Student: A tyrosine stands out on a strand at this site, with helices bearing leucines and a phenylalanine nearby. The target is a YebC/PmpR family DNA-binding transcriptional regulator from Streptococcus pneumoniae, possibly just one domain, and the binder is a nanobody, numbered sequentially.

Target: TRPPANVRAAFGKNGGNMGASGSVSYLFDNKGVIVFGGEDADAVFEQLLEADVDVDDVEAQEGTITVYTAPTDLHKAIVALRESGIEEFQVTELEMIPQSEVELSGEALETFEKLYSVLEDDEDVQKIYTNVDGF

Starting nanobody: EVQLVESGGGTVQPGGSLRLSCEVSGTDFSRTDNGWDRQAPGKQRELVATITSGGITDYADSVKGRFAISRDKDKNTVYLEMNNLKPEDTAVYYCDVLRPFPLGGIAAESWGQGTQVTVSS

In silico complex, binder last:
């Protein structure tokens, strides 16, 4: 796992780096995400590399394989996996993956929960991404 | 309330060009990351191009060299210039905006109703 300090919180609250504020790429990596049944992550990783897919990671857990690709390689990855014999996918989507996760408590958690609820209720919001653990 | 209005779609022959526009209101445009996605019938939604608030662009391999994304901060508008269009570019194109919120590292994603691009021989 990669549990470094929350990049956004460290940057904004602790006087951190002066990088471009307001950009989501600062806290998240945009990834293609593919999930399907399988056991051998290393074999899948090698297959995708051979198909010239920009693969960031392949994970296996409890009979399920999760593939993370560059967001612009999602379609190429799906094609390559189908050609290798995988026909059913549980997930094939673009996601913003947090670079690190953070735990909140007390007043900070209460403030976050209120903001999260406001966004959930906003009909113009289709997806919410956060690096806060438990959400 | 965030509003996204796409325009510029239409029907064009292979090799033709179109420029899509997306006017963004109801948010601080200078802080948003933007993009264009597309979805053809029966296919998965596909990221076409992105541009960060700082102007860094990225493209799907299938459109590199043919499409160009840009922003006009004065008009709160994101553009997608599409050249040398192919039948496989036929899809509904969606303007995508990602708004960051500082507390807790949260971002909200919104997309518009889409504009149809049809490339037919």
């Amino acid at each position: 796992t990669r549990p470094p300090a929350n990049v956004r919180a460290a940057f904004g609250k602790n006087g951190g780096n002066m990088g471009a504020s307001g950009s989501v790429s600062y806290l998240f990596d945009n990834k293609g995400v593919i999930v399907f049944g399988g056991e051998d992550a290393d074999a899948v990783f090698e297959q995708l590399l051979e198909a010239d897919v920009d693969v960031d990671d392949v994970e296996a857990q409890e009979g399920t394989i999760t593939v993370y690709t560059a967001p612009t390689d999602l379609h190429k990855a799906i094609v390559a996996l189908r050609e290798s014999g995988i026909e059913e996918f549980q997930v094939t989507e673009l996601e913003m993956i947090p670079q690190s996760e953070v735990e909140l408590s007390g007043e900070a958690l209460e403030t976050f929960e209120k903001l999260y609820s406001v966004l959930e209720d906003d009909e113009d919001v289709q997806k919410i991404y956060t690096n806060v653990d438990g959400f | 309330e965030v509003q996204l209005v796409e325009s510029g779609g239409g029907t064009v022959q292979p090799g033709g060009s179109l420029r899509l526009s997306c006017e963004v209101s109801g948010t601080d445009f200078s802080r948003t990351d933007n993009g264009w996605d597309r979805q053809a019938p029966g296919k998965q939604r596909e990221l076409v191009a992105t541009i960060t608030s700082g102007g860094i662009t990225d493209y799907a391999d299938s459109v590199k060299g043919r499409f160009a994304i840009s922003r006009d901060k004065d008009k709160n508008t994101v553009y997608l210039e599409m050249n040398n269009l192919k039948p496989e570019d036929t899809a509904v194109y969606y303007c995508d905006v990602l708004r960051p919120f500082p507390l807790g590292g949260i971002a909200a994603e919104s997309w518009g109703q889409g504009t149809q691009v049809t490339v037919s021989s």

How do they meet?

Tutor: That tyrosine is the target's Y129. The binder's CDR3 runs alongside its strand, forming backbone hydrogen bonds between target Q126 and N131, and lays side chains on the helical residues F112, L115 and L119. Every structure and outcome here is a prediction, untested by experiment. Each mutant is compared with the reference, the best design so far.

Student: What happens with L103I and A107P in CDR3?

Tutor: The mutant ranks lower, with no reliable pose. In the reference, L103 rests on target T111 and F112, while A107 touches target V24 and pairs its backbone with Y129. Proline lacks an amide hydrogen and could disrupt that pairing, though either substitution may be responsible.

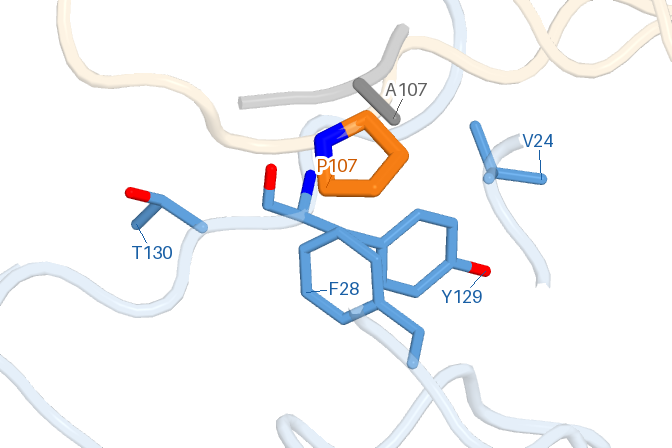
A107P overlaid on the reference pose near target V24, F28 and Y129, with the old side chain gray, the new one orange and target residues blue. Only one of the repeated predictions is pictured each time, with dashes for its possible hydrogen bonds; the text follows the consensus of the predictions, so the two can differ.

Student: And D33R in CDR1 with F101Y?

Tutor: Together they are predicted to be harmful. D33 only grazes target S23 to S25, whereas F101 lies against target L115 and L119. A hydroxyl may suit those leucines poorly, but the mutant has no dependable placement to check.

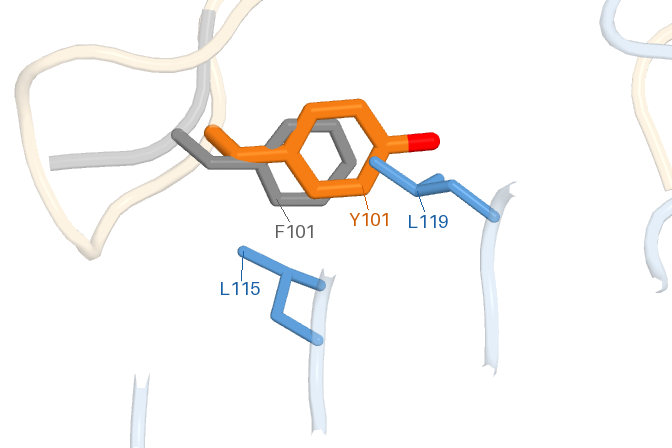
F101Y beside target L115 and L119.

Student: How about P100E, L103F and A108Y?

Tutor: This set is predicted to be deleterious, and the binding mode becomes uncertain. P100 originally contacts target G22 and V24, and the binder's A108 sits against target L119 and V125. Charge at the first spot or bulk at the second could interfere, as could enlarging L103.

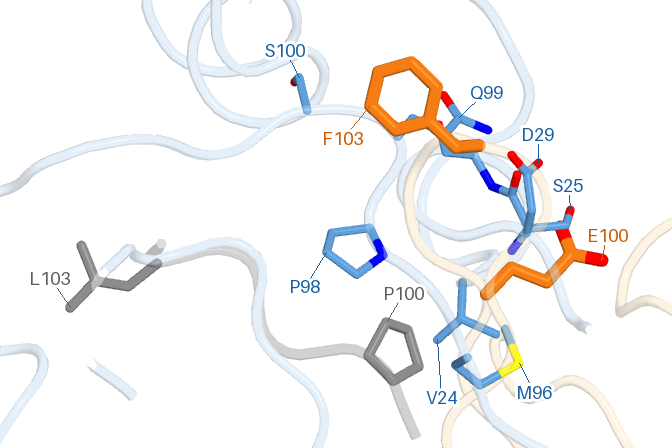
L103F and P100E overlaid on the reference pose near target V24, Y26 and M96.

Student: What about the conservative substitutions R99K, L103V and I106V?

Tutor: They rank lower, leaving no trustworthy pose. R99 hardly reaches the target, but I106 nestles among target F112, L115, Y116, L119, I128 and T130. Valine might underfill that hydrophobic pocket, although the other substitutions cloud the inference.

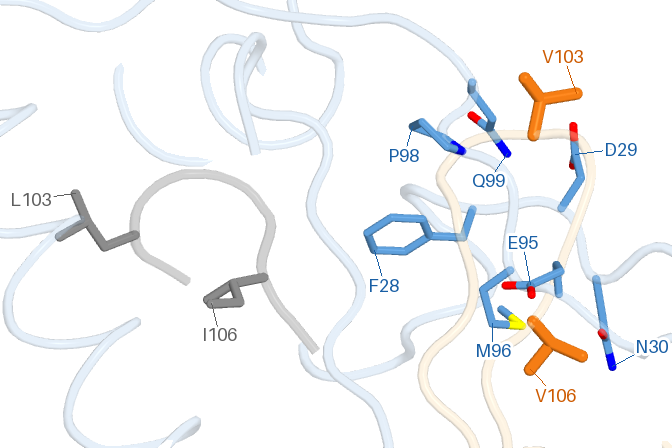
I106V and L103V overlaid on the reference pose near target F28, M96 and P98.

Student: Suppose we combine R31L in CDR1 with I106R?

Tutor: The pair is predicted to be harmful, with no convincing complex. R31 formerly lay against target G22. My stronger suspicion falls on I106R, since burying a charge in a largely nonpolar pocket is usually costly.

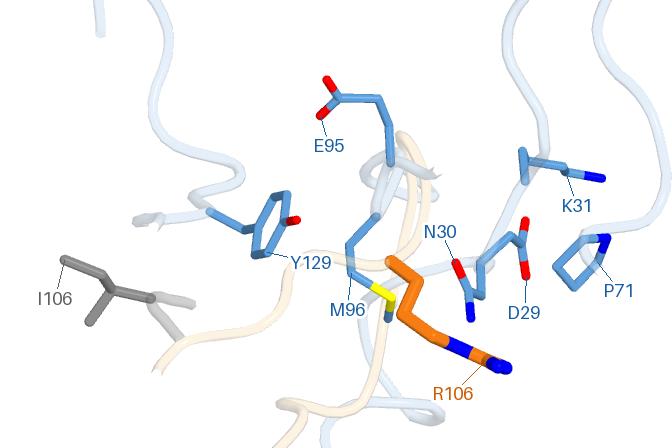
I106R overlaid on the reference pose near target D29, M96 and Y129.

Student: What do G104Y, A107M and E109L do?

Tutor: This mutant ranks higher and becomes the reference. Y104 reaches target T111 and F112, where glycine made no lasting contact. M107 keeps alanine's contacts and extends onto target S25, F28 and Y129. L109 gives up glutamate's hydrogen bond and packing with Y129 and leans on target K127, still pairing its backbone with Q126 and K127.

The pose shifts, taking L98 and P100 off target V24 and L103 off T111. Broader hydrophobic coverage plausibly outweighs these losses, but no single substitution can claim the credit.

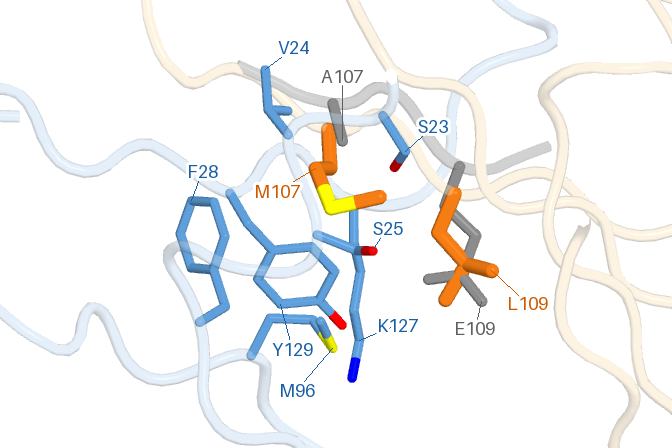
A107M and E109L among target V24, F28, K127 and Y129.

Student: What about Y59G in CDR2?

Tutor: It is predicted to be neutral, so the reference stays. Tyrosine and glycine both just brush target T72, suggesting that the ring adds little to this interface.

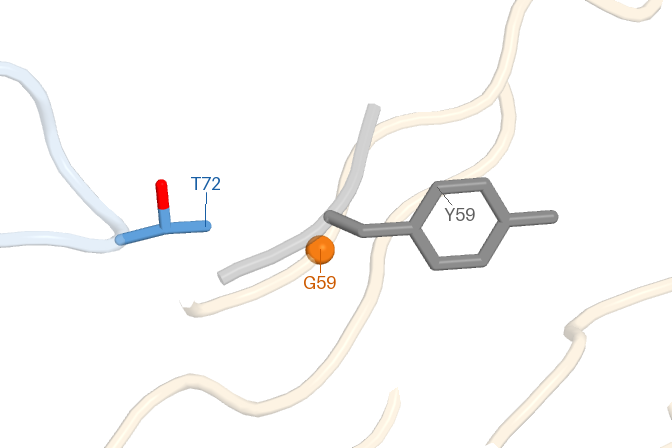
Y59G near target T72.

Student: And Y104F, M107W and L109Y?

Tutor: The combination is predicted to be deleterious. F104 retains target T111 but trades F112 for L115. W107 loses S25 and reaches target L27, T130 and N131, while Y109 keeps leucine's contacts. The binder shifts, and its framework residues E46 and L47 leave target H75 and L94, respectively. Perhaps the larger rings fit only at the expense of packing elsewhere.

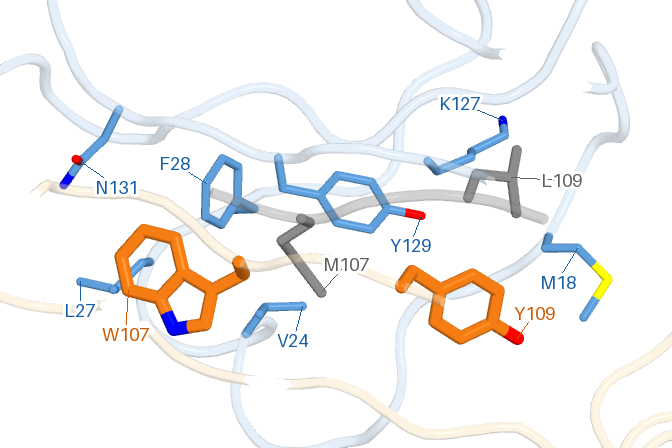
M107W and L109Y among target L27, F28, K127 and Y129.

Student: How does S53D in CDR2 fare with S110M?

Tutor: They are predicted to be harmless, with no gain to carry forward. S53 scarcely meets target A20, whereas D53 hydrogen bonds to target S21. M110 replaces serine's hydrogen bond to the target D124 backbone with packing on D124 and V125. The binder's W111 also loses a backbone bond to target Q126, so gains and losses may cancel.

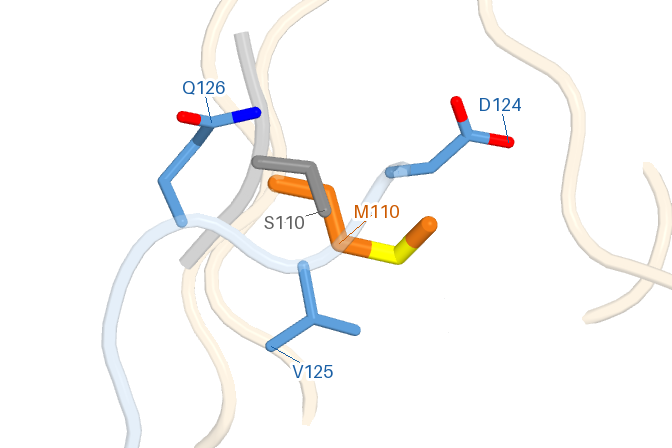
S110M beside target D124, V125 and Q126.

Student: What about G54Y with G105N?

Tutor: The ranking hardly moves, and neither is kept. Y54 in CDR2 merely skims target N17 and G19, much as glycine skimmed A20. N105 keeps the backbone bond to target T130 and adds packing on L27 and N131, but another hydrogen bond replaces the backbone pairing with N131. The extra contact brings no evident benefit.

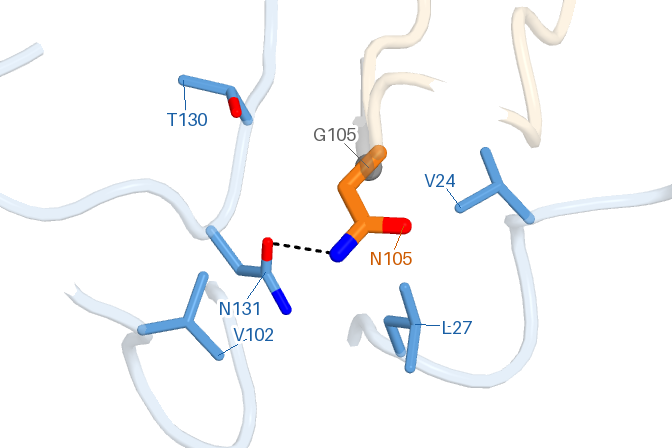
G105N near target L27, T130 and N131.

Student: And S53F alone?

Tutor: It is predicted to be harmful. Phenylalanine covers target A20, S21 and G22, which serine hardly reached, and M107 gains target M96. Those added contacts do not explain the decline. Possibly this small, backbone-rich patch accommodates serine or aspartate more easily than a large ring.

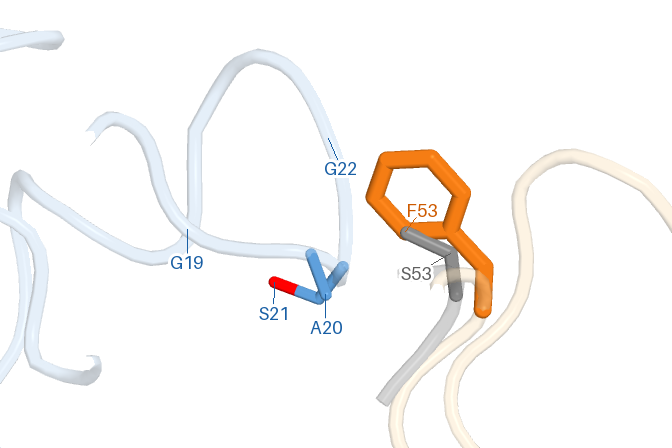
S53F against target A20, S21 and G22.

Student: What does I56V do in CDR2?

Tutor: The prediction is neutral, and the reference is unchanged. Neither side chain keeps a contact with the target, so removing one carbon probably matters little.

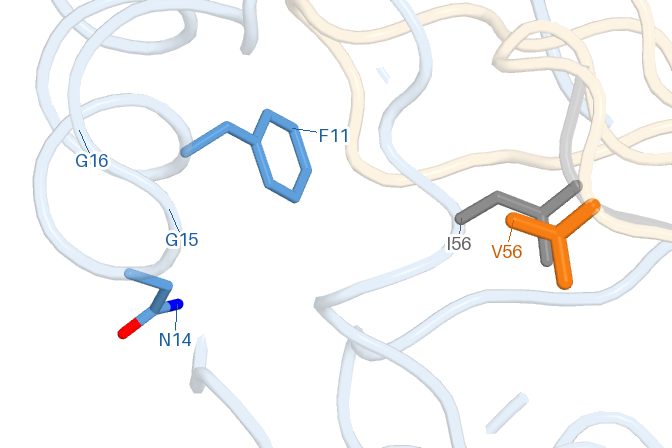
I56V with target F11, N14, G15 and G16.

Student: How about I56H, F101L and S110Q?

Tutor: This mutant ranks about level and is set aside. H56 stays clear of the target, L101 preserves the contacts with target L115 and L119, and Q110 swaps serine's hydrogen bond for packing on target D124 and V125. As the pose shifts, I106 gains target I128 and T130, while Y104 loses T111 and M107 loses its packing on Y129. Leucine seems an adequate stand-in at 101 here.

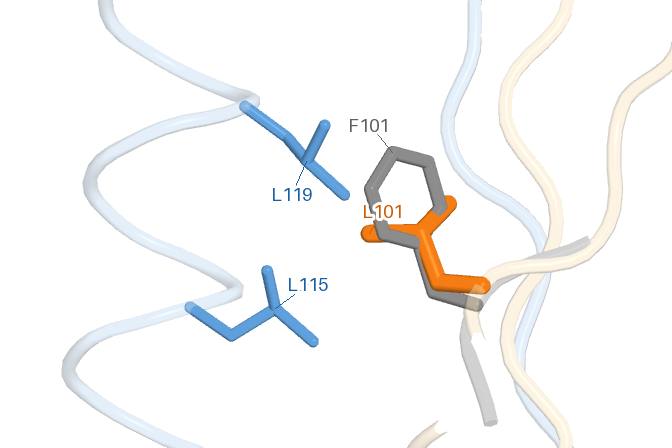
F101L beside target L115 and L119.

Student: What happens with L103P?

Tutor: It is predicted to be beneficial, giving a new reference. Neither leucine nor proline holds a steady target contact at this stage, so the effect looks indirect. I106 gains target I128 and T130, and M107 trades packing on Y129 for target M96. Proline restricts the backbone and may favor a loop shape that seats those neighbors better.

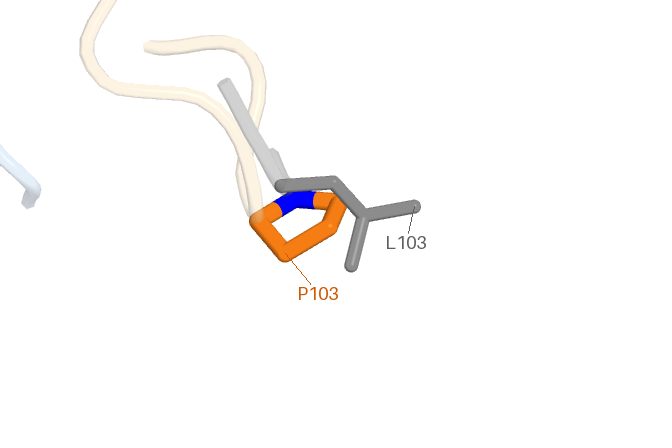
L103P in the binder, with no target residue near enough to draw.

Student: And I56V, F101L and Y104G together?

Tutor: They rank lower. V56 remains out of contact, and L101 holds target L119 but loses L115. Glycine removes the ring that covered the target's L104, T111 and F112, and I106 loses target Y116. Both other substitutions appeared in neutral mutants, which points toward Y104G without isolating it.

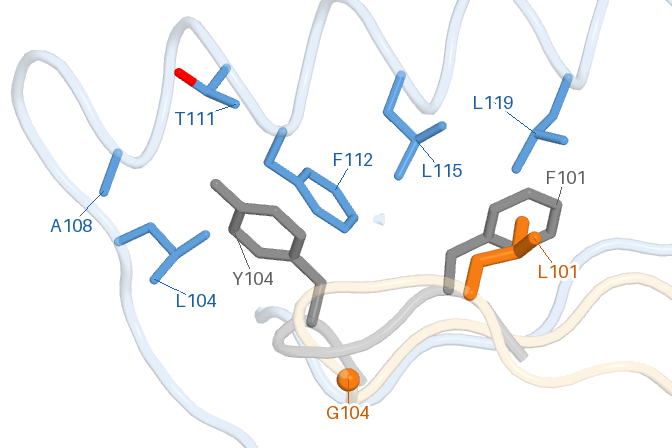
Y104G and F101L near target T111, F112, L115 and L119.

Student: What about D58T, L98N and P102V?

Tutor: Overall they are predicted to be neutral, and the reference stands. T58 in CDR2 loses a faint contact with target T72, and N98 abandons leucine's packing on target M96 and Y129. Where proline grazed target V24, V102 pairs its backbone with N17 and touches G19. The binder moves, bringing R31 onto target M18 but loosening framework contacts with H75, T72 and L94, apparently an even exchange.

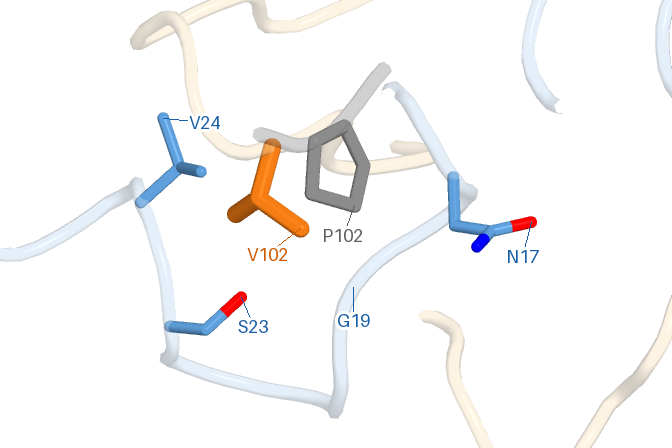
P102V near target N17, G19 and V24.

Student: How do R31S and G54D fare?

Tutor: The pair is predicted to be helpful and becomes the reference. R31 only brushed target G22, and S31 likewise brushes A20 and S21. Position 54 has no stable contact before or after. P100 regains target V24, which may contribute, but the contacts reveal neither a clear cause nor which substitution matters.

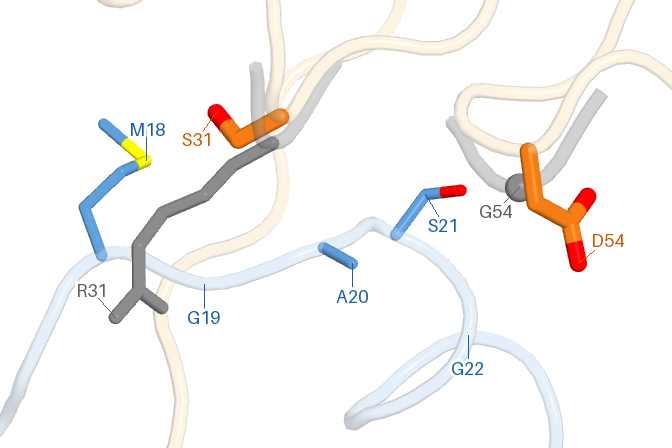
R31S and G54D near target A20, S21 and G22.

Student: And M107F, A108D and L109N?

Tutor: This mutant ranks far lower, and no credible pose emerges. In the reference, M107 spans target V24, S25, F28 and M96, the binder's A108 meets target L119 and V125, and L109 covers target K127 and Y129. A rigid ring, a charge and a polar amide could each disturb this closely fitted stretch.

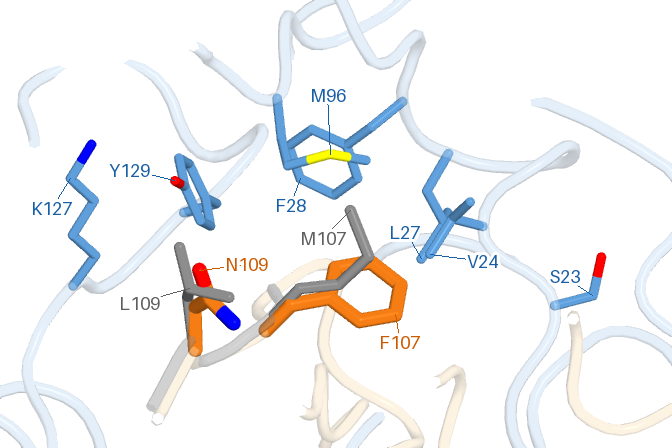
M107F and L109N near target V24, F28, K127 and Y129.

Student: Which design comes out best?

Tutor: The one carrying R31S, G54D, L103P, G104Y, A107M and E109L. It ranks far above the start, with a moderately confident predicted interface in which P103 and Y104 also touch target F11.

Final nanobody: EVQLVESGGGTVQPGGSLRLSCEVSGTDFSSTDNGWDRQAPGKQRELVATITSDGITDYADSVKGRFAISRDKDKNTVYLEMNNLKPEDTAVYYCDVLRPFPPYGIMALSWGQGTQVTVSS

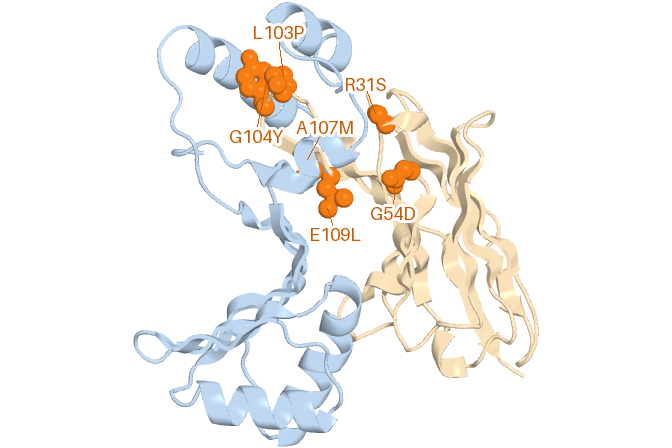
The final complex, with the target pale blue, the binder pale orange and side chains differing from the start as orange spheres.

Student: So what does this target want from a binder?

Tutor: The predictions favor a CDR3 that pairs with the target's Q126 to N131 stretch through binder positions 105, 107 and 109, with hydrophobic side chains on either side. They favor isoleucine at 106 among target F112, Y116, L119 and I128, flexible methionine at 107 over V24 and F28, small alanine at 108, and leucine at 109 against K127 and Y129. Phenylalanine at 101 and tyrosine at 104 cover the neighboring helix, with proline at 103 probably shaping the loop. In the framework, L47 lies on target P71, T72 and L94, and D61 forms a salt bridge with K76.

Positions 56, 59 and 110 look tolerant. The predictions argue against phenylalanine at 53 and, less firmly because these substitutions came in groups, against proline or aromatic rings at 107, shortening or charging 106, bulk or charge at 108, and removing the ring at 104.